Substitutions in a minibinder against a Pedobacter HPt domain-containing protein

The target was an HPt domain-containing protein from Pedobacter.

Target sequence: MKEQPEFKLINLSYMQEISLGDLEYEKKVTTLFIEIIPENLVDLETYFELKSFENLKKTLHHMQSSISIMGLDDKLSKYMDFEAYENANEKEIKEKMDFITTICIQAIAEAKDYLKNLG

Starting minibinder sequence: MSEREEYERLRREIKRARRELERLRRRYPEIYRRLVPRYPGMPGDEPDPDNFSAESYERALIQLHQLLSLIRRTREAARAA

A model of the two together, with the target as the first chain:
């Protein structure tokens, strides 16, 4: 019998540590991740198309809490870094955004699975 | 309770938790110094009353639980000493 699947992308150790056993907190934070990140990804694409790189950077900063609480820093931190975008051409920026999108889409699927298991 | 009302509640709880953590930091500086690196971004900024959004609500939730966890661990470590 499996108590919880081992996830490929998300790491729940930190969120579970700070939850102090508060299941409602864990459900709420996981739900917010699932709801917030898709909107952020749309914003990233929009700001890239508008060549509004200042707003693109702000969107990445807004995503930090969501990324960190779901344990995605190991995979995404250098793609979230402001310096990585300061010196990049548009092709490089698009490639970084596509990687972020790919990871986040998969992480959302894992987060939804986790949320179902919480009950 | 609406999310805005909950955000205001979180802000009040965070303010109380930050005061308690400061008291513990002063009383148990060695324990605090050992534990605080385990909490990314601590102590962070207080939530902005004028910046309510899904993102700021999420940050406030995370900050409150980071504070409460660090307070609990500091107290536990102090009792074990």
């Amino acid at each position: 019998m499996k108590e919880q699947p081992e996830f490929k992308l998300i790491n729940l150790s930190y969120m579970q540590e700070i939850s102090l056993g508060d299941l409602e907190y864990e459900k709420k934070v996981t739900t917010l991740f699932i709801e917030i990140i898709p909107e952020n990804l749309v914003d990233l694409e929009t700001y890239f198309e508008l060549k509004s790189f200042e707003n693109l950077k702000k969107t990445l900063h807004h995503m930090q809490s969501s990324i960190s609480i779901m344990g995605l820093d190991d995979k995404l931190s250098k793609y979230m870094d402001f310096e990585a975008y300061e010196n990049a051409n548009e092709k490089e920026i698009k490639e970084k955004m596509d990687f972020i999108t790919t990871i986040c889409i998969q992480a959302i699927a894992e987060a939804k699975d986790y949320l179902k298991n919480l009950g | 309770m609406s999310e805005r009302e909950e955000y205001e509640r979180l802000r009040r709880e965070i303010k109380r938790a930050r005061r308690e953590l400061e008291r513990l930091r002063r009383r148990y500086p060695e324990i605090y110094r050992r534990l605080v690196p385990r909490y990314p971004g601590m102590p962070g900024d207080e939530p902005d009353p004028d910046n309510f959004s899904a993102e700021s609500y999420e940050r406030a939730l995370i900050q409150l639980h980071q504070l409460l966890s660090l307070i609990r661990r500091t107290r536990e470590a102090a009792r074990a000493a």

All structures were modeled, and the effects on binding are predictions that have not been tested by experiment.

The first variant changed binder Tyr39 to Met and Tyr57 to Phe, and it ranked far worse than its parent, the starting design. Tyr39, in a loop, had rested against target Tyr14 and Ile18, which methionine only grazed. Phe57, in helix 3, kept the contacts with target Lys28 and Leu32, while binder Ser69 lost target Leu20. The looser loop was a plausible cause, but neither substitution was tested alone.

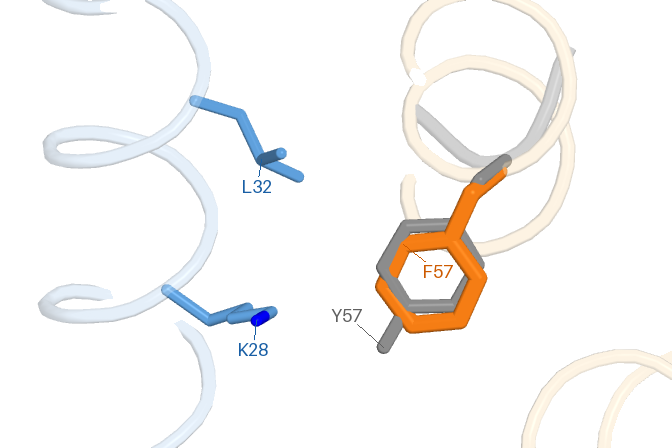
Binder Tyr57 to Phe beside target Lys28 and Leu32, with the old side chain in gray, the new one in orange and target residues in blue. These views use one predicted model apiece and draw its polar contacts as dashes; the text follows the consensus of the predictions, so the two can differ.

Changing binder Tyr57 to Trp and Arg73 to His was predicted to diminish binding greatly. In the parent, Tyr57 lay against target Lys28 and Leu32, and Arg73, farther along helix 3, formed a salt bridge with target Glu17. The variant could not be placed reliably on the target, so its contacts offered no explanation.

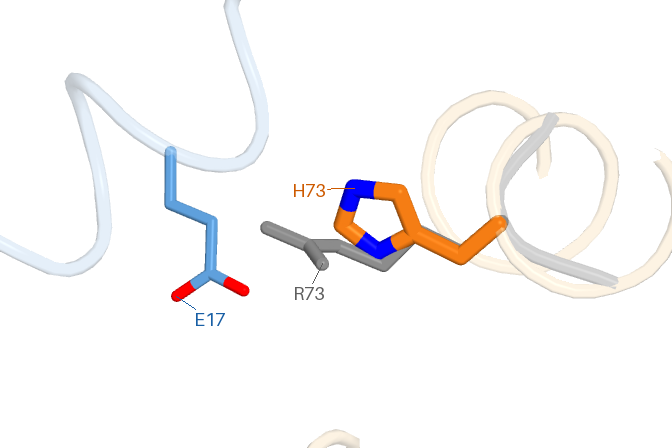
Binder Arg73 to His near target Glu17, with the variant overlaid on the parent's pose.

With binder Leu61 to Ile, Ile62 to Tyr and Ser69 to Glu, all in helix 3, computed binding went down sharply. Leu61 had contacted target Tyr25, Lys28 and Val29, Ile62 had met target Ser65 and Ile69, and Ser69 had touched target Ile18 and Leu20. No dependable binding mode emerged. Altered shapes and a new charge may have suited this largely nonpolar surface poorly.

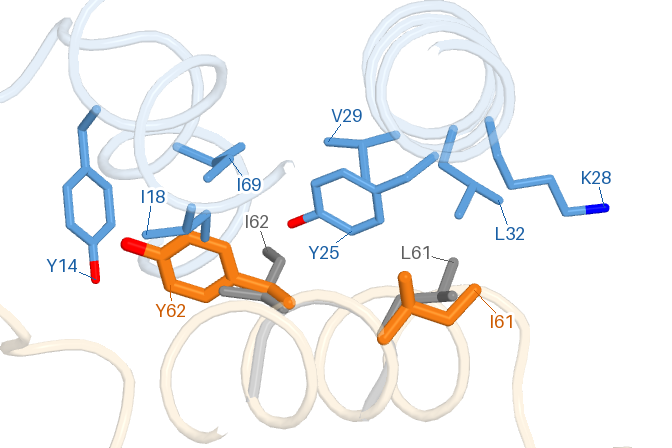
Binder Leu61 to Ile and Ile62 to Tyr, overlaid on the parent's pose, with target Tyr14, Ile18, Tyr25, Lys28, Val29 and Ile69.

Binder Leu61 to Phe alone also ranked far worse. The leucine had fitted against target Tyr25, Lys28 and Val29, whereas the variant's position on the target was uncertain. The larger, stiffer ring was perhaps hard to accommodate alongside this parent's other side chains.

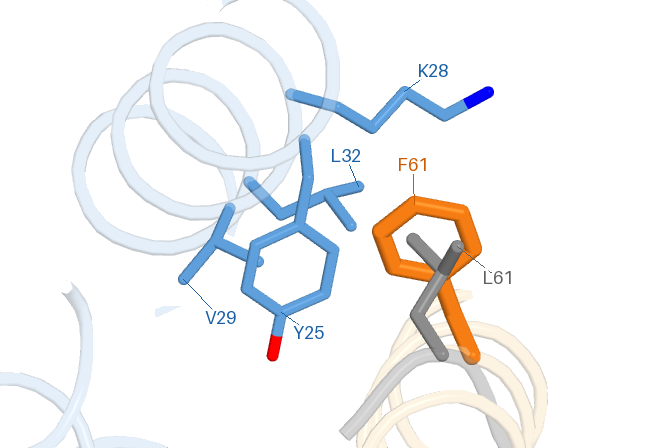
Binder Leu61 to Phe among target Tyr25, Lys28, Val29 and Leu32.

Binder His65 to Arg, in helix 3, was predicted to boost binding. Histidine had rested against target Ile18, Ser19 and Tyr25. Arginine still met Ile18 and Tyr25, and added hydrogen bonds to the backbone of target Ile18 and Ser19 and a salt bridge to Asp22 in a target loop. Its length and positive charge probably suited this cluster of oxygen atoms. The backbone of binder Leu61 also gained a hydrogen bond to target Tyr25, although binder Ser69 lost target Leu20. This variant became the parent.

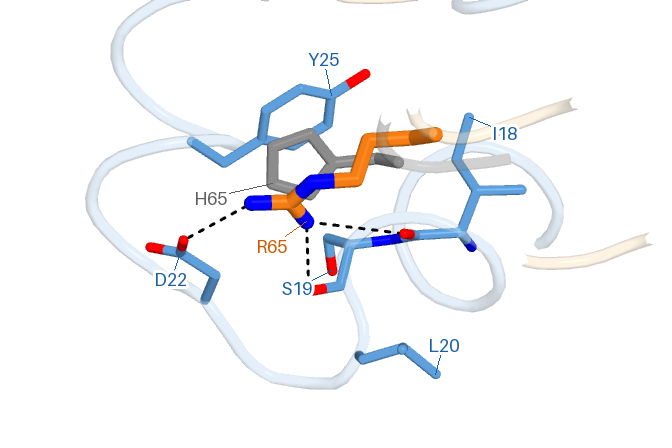
Binder His65 to Arg with target Ile18, Ser19, Leu20, Asp22 and Tyr25.

The combination of binder Tyr57 to Phe and Glu58 to Asp greatly reduced predicted binding. In the parent, Tyr57 hydrogen-bonded to target Lys28, while Glu58 lay along target Leu32 and Ile36 and hydrogen-bonded to target Ser66. Removing the hydroxyl and shortening the acid could have disrupted both bonds, but the modeled complex was too uncertain to show this.

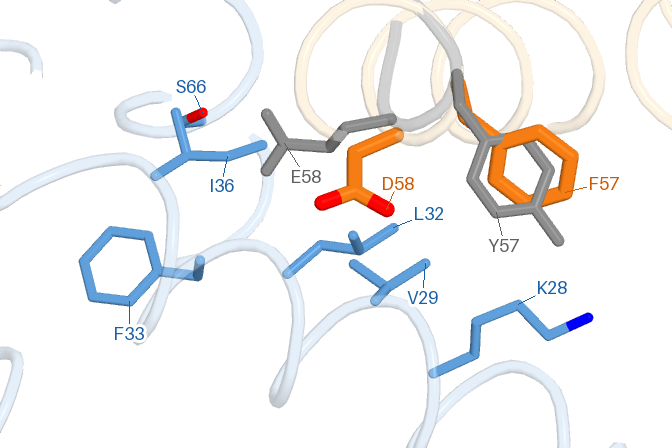
Binder Tyr57 to Phe and Glu58 to Asp, overlaid on the parent's pose, near target Lys28, Leu32, Ile36 and Ser66.

Binder Glu58 to Phe left predicted binding essentially unchanged. The ring gave up the hydrogen bond to target Ser66 but still touched that residue, Leu32 and Ile36, and it also reached target Val29 and Phe33. Binder Arg59 gained contact with target His62, and binder Ala54 lost target Ile36. Broader hydrophobic contact apparently just offset the losses, and the parent was retained.

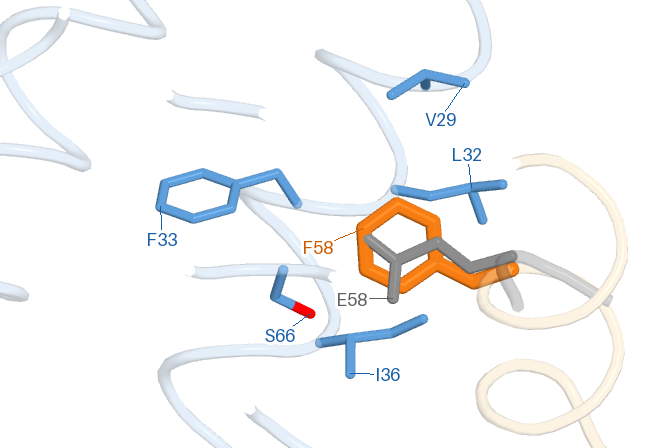
Binder Glu58 to Phe with target Val29, Leu32, Phe33, Ile36 and Ser66.

A variant carrying binder Glu58 to Gln, Leu61 to Arg and Ile62 to Val ranked far worse. It had no well-defined placement, so the cause remained open. Arginine would have put a positive charge where leucine met target Tyr25 and the positively charged Lys28, and valine would have offered less surface to target Ser65 and Ile69.

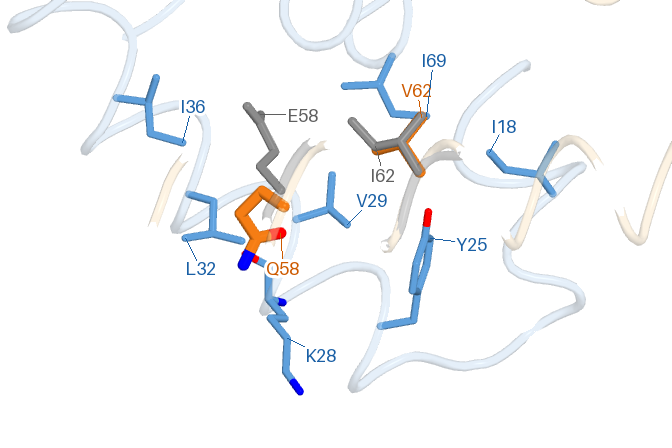
Binder Glu58 to Gln and Ile62 to Val, overlaid on the parent's pose, with target Ile18, Tyr25, Val29, Leu32, Ile36 and Ile69.

Binder Glu6 to Arg, Ile62 to Leu and Arg73 to Lys were together predicted to be very harmful. Glu6, in helix 1, had formed a salt bridge with target Lys28, so reversing its charge may have introduced repulsion. The other substitutions were milder, altering side chains that had met target Ser65 and Ile69 (Ile62) and target Glu17 (Arg73). No trustworthy complex was obtained to show the new contacts.

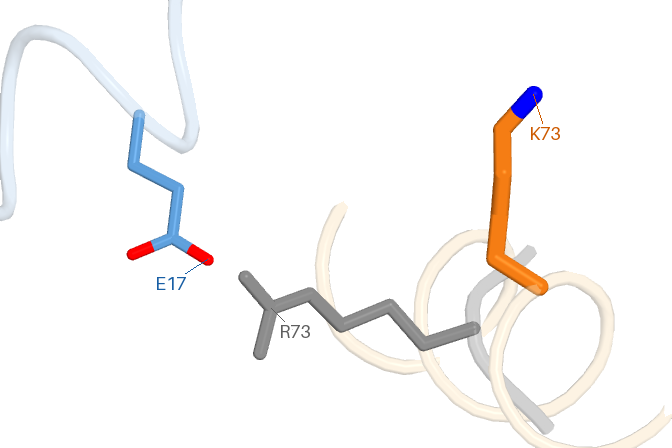
Binder Arg73 to Lys near target Glu17, with the variant overlaid on the parent's pose.

When binder Glu55, in helix 3, was changed to Asp, computed binding went down steeply. In this parent, Glu55 leaned on target His62 and hydrogen-bonded to it. The shorter aspartate lost that interaction and only brushed target Ile36 and Asn40, which suggested that it found no firm partner in this setting.

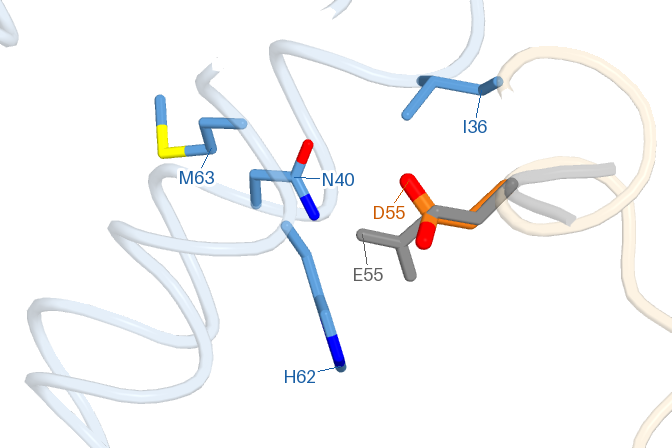
Binder Glu55 to Asp with target Ile36, Asn40, His62 and Met63.

The next variant combined binder Pro40 to Arg, Glu58 to Phe and Ile62 to Leu, and it ranked far worse. Pro40, in the loop, had touched target Tyr14 and Ser68; arginine kept only Tyr14, adding a backbone hydrogen bond to it. Leu62 retained target Ser65 and Ile69, but Phe58 fell short of target Phe33, and binder Leu61 lost its backbone hydrogen bond to target Tyr25. Since Phe58 alone had been harmless, a more flexible loop or the altered branching at position 62 was a likelier cause.

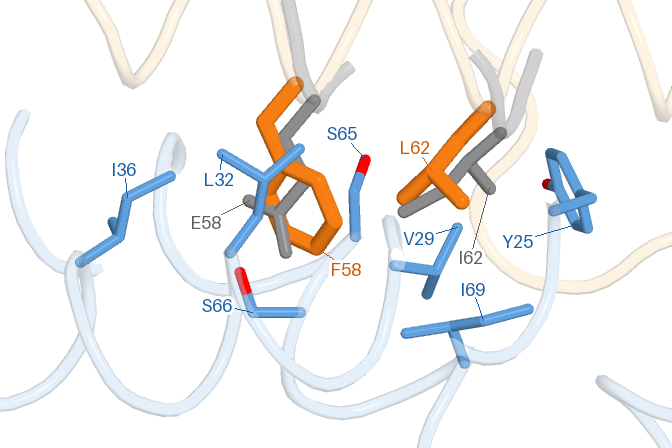
Binder Glu58 to Phe and Ile62 to Leu with target Val29, Leu32, Ile36, Ser65, Ser66 and Ile69.

Binder Glu55 to Asp, Glu58 to Phe and Leu61 to Phe, made together, improved predicted binding. Asp55 left target His62 to contact target Ile36 and hydrogen-bond to Asn40. Phe58 covered target Val29, Leu32, Phe33, Ile36 and Ser66, and Phe61, a helical turn away, met target Tyr25, Lys28 and Val29. Binder Arg59 and Arg65 gained packing against target His62 and Ser19, respectively, while binder Ala54 lost target Ile36.

Individually, Asp55 and Phe61 had ranked far worse and Phe58 had been neutral, so the benefit depended on combining substitutions. The two rings may have formed a continuous hydrophobic face that seated the helix with Asp55 in reach of target Asn40. All three were carried forward in the new parent.

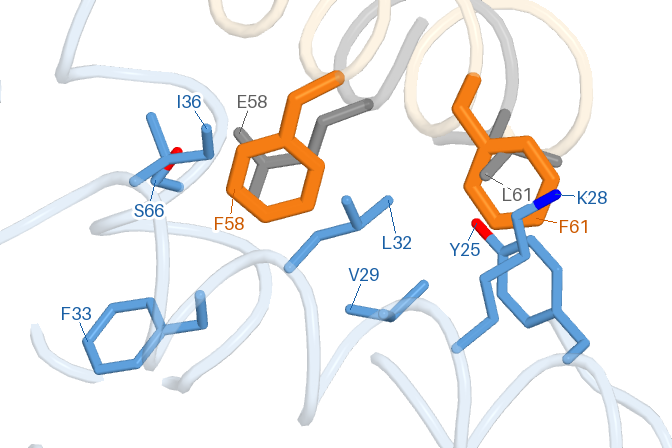
Binder Glu58 to Phe and Leu61 to Phe with target Tyr25, Lys28, Val29, Leu32, Phe33, Ile36 and Ser66.

Changing binder Arg59 to Met, in helix 3, was predicted to diminish binding greatly. Methionine still touched target His62, and contact with target Ile36 passed from binder Asp55 to Ala54. These small shifts did not account for so large a loss, although the arginine's charge may have mattered.

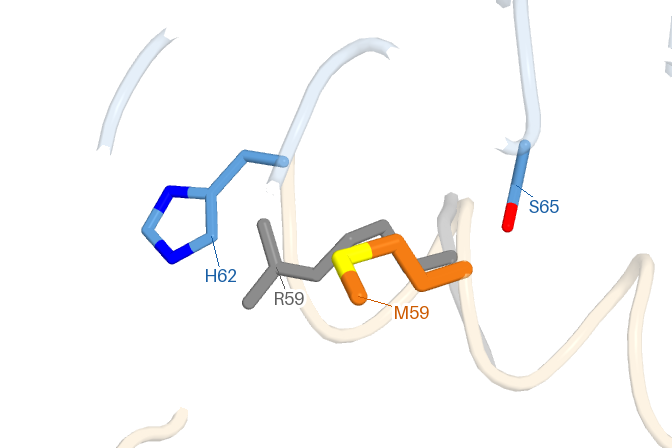
Binder Arg59 to Met beside target His62 and Ser65.

Binder Asp55 to Met ranked worse than the parent. Methionine turned toward target His62, giving up the contact with target Ile36 and the hydrogen bond to Asn40, and binder Arg65 no longer packed against target Ser19. With both phenylalanines present, a short polar side chain appeared to suit position 55 better.

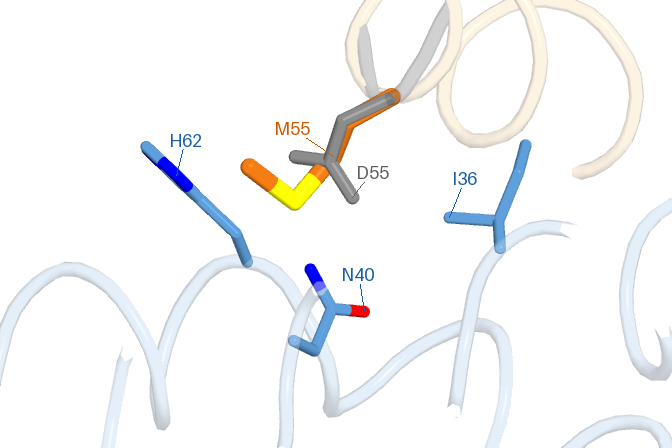
Binder Asp55 to Met with target Ile36, Asn40 and His62.

After binder Phe61 to Leu, Ile62 to Tyr and Arg72 to Ile, predicted binding was much reduced. Leu61 kept only target Lys28, and Ile72, late in helix 3, scarcely reached target Leu20, on which arginine had rested. Tyr62 added target Tyr14 and Ile18 to its contacts, and binder Phe58 spread to target Ser65 and Ile69. However, binder Asp55 lost target Ile36 and Asn40, and binder Pro40 lost target Ser68. The helix may have shifted, gaining new contacts at the expense of more useful ones.

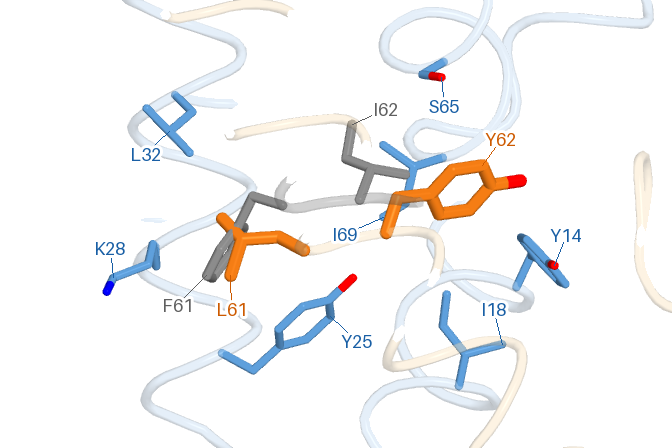
Binder Phe61 to Leu and Ile62 to Tyr with target Tyr14, Ile18, Tyr25, Lys28, Ser65 and Ile69.

Binder Arg59 to Tyr with Arg65 to Tyr sent computed binding far down. Tyr59 contacted target Ser65 instead of His62. Tyr65 kept target Tyr25 and hydrogen-bonded to Asp22, but lacked the salt bridge and the bonds to the backbone of target Ile18 and Ser19. Binder Pro40, Asp55 and Gln66 also lost packing contacts. A single hydroxyl probably could not replace arginine's charge and several hydrogen-bond donors, though the two substitutions were not separated.

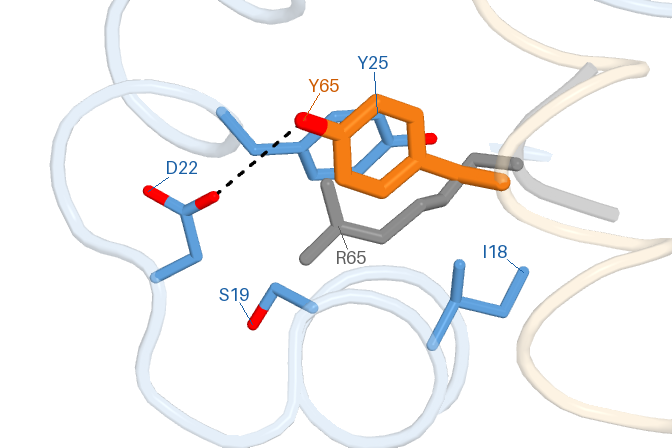
Binder Arg65 to Tyr with target Ile18, Ser19, Asp22 and Tyr25.

The pairing of binder Ala54 to Arg and Arg73 to Glu was predicted to be helpful. Ala54, early in helix 3, had hardly reached target Ile36, whereas arginine formed a salt bridge with target Glu35. Glu73 gave up the salt bridge to target Glu17 and placed a like charge near it, and binder Arg65 lost its packing against target Ser19. The new bridge may have outweighed these apparent costs, but neither substitution was isolated. Both passed into the new parent.

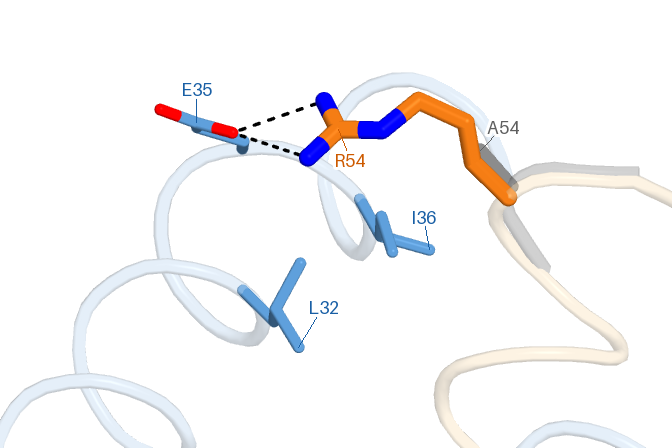
Binder Ala54 to Arg with target Leu32, Glu35 and Ile36.

A variant with binder Tyr57 to Ala, Phe58 to Met and Gln66 to Val ranked far worse. Alanine made no lasting contact where tyrosine had engaged target Lys28 and Leu32. Met58 kept target Leu32, Phe33 and Ile36 but not Val29 or Ser66, and Val66 lost glutamine's hydrogen bond to target Tyr14. The salt bridge from binder Glu6 to target Lys28 also disappeared. A new one from binder Arg54 to target Glu39 evidently did not make up for the thinner interface.

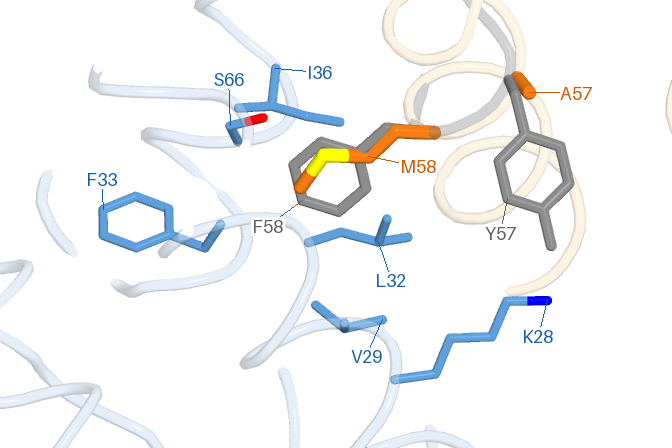
Binder Tyr57 to Ala and Phe58 to Met with target Lys28, Val29, Leu32, Phe33, Ile36 and Ser66.

Changing binder Tyr39 to Phe, Arg54 to Leu and Asp55 to Ile strongly reduced predicted binding. The loop ring moved from target Tyr14 to Ile18. Leu54 and Ile55 both settled against target Ile36, but the salt bridge to target Glu35 and the hydrogen bond to Asn40 were gone. Nonpolar contact seemed a poor exchange at this polar edge, although the loop substitution may have contributed.

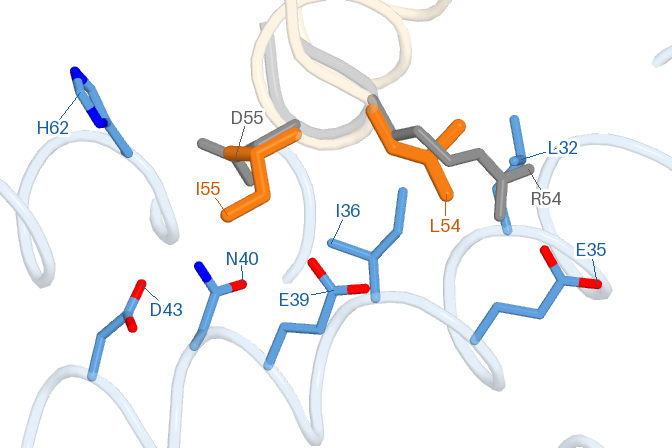
Binder Arg54 to Leu and Asp55 to Ile with target Glu35, Ile36, Glu39, Asn40 and His62.

The best design overall carried binder Ala54 to Arg, Glu55 to Asp, Glu58 to Phe, Leu61 to Phe, His65 to Arg and Arg73 to Glu. It ranked far better than the starting design, and its interface was predicted with confidence.

Final minibinder sequence: MSEREEYERLRREIKRARRELERLRRRYPEIYRRLVPRYPGMPGDEPDPDNFSRDSYFRAFIQLRQLLSLIRETREAARAA

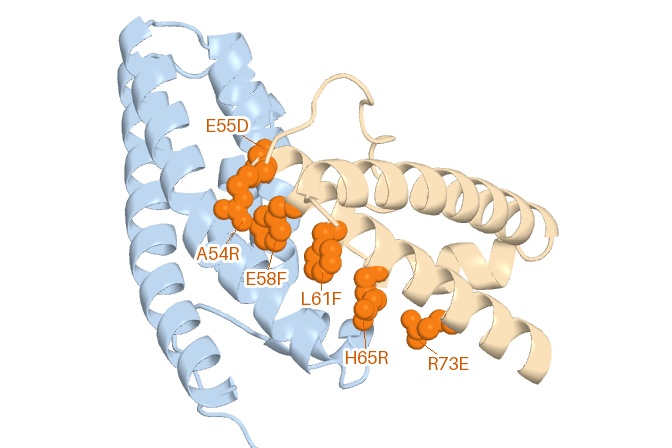
The final complex, with the target in pale blue, the binder in pale orange and side chains that differ from the starting design as orange spheres.

Taken together, the predictions favored a binder whose helix 3 presented a hydrophobic center flanked by polar pairings. In the center, Phe58 covered target Val29, Leu32, Phe33 and Ile36, Phe61 met target Tyr25, Lys28 and Val29, and Ile62 sat against target Ser65 and Ile69. The two phenylalanines were favored as a set with Asp55, which bonded to target Asn40. Arginine at binder position 65, reaching target Asp22 and the nearby backbone, was the only substitution predicted to help on its own. The best design also paired Arg54 with target Glu35, Arg59 with target His62, Tyr57 and Glu6 with target Lys28, and Tyr39, Pro40 and Gln66 with target Tyr14. A salt bridge from binder position 73 to target Glu17 was dispensable, at least alongside Arg54.

The predictions disfavored methionine at binder position 55 or 59, and introducing Asp55 or Phe61 alone. Every variant that replaced binder Tyr39, Tyr57 or Ile62 also ranked far worse, as did those with tyrosine at position 65, arginine at position 6 or 61, or nonpolar replacements at both 54 and 55. Each of these carried several substitutions, so the evidence against any one of them was weaker.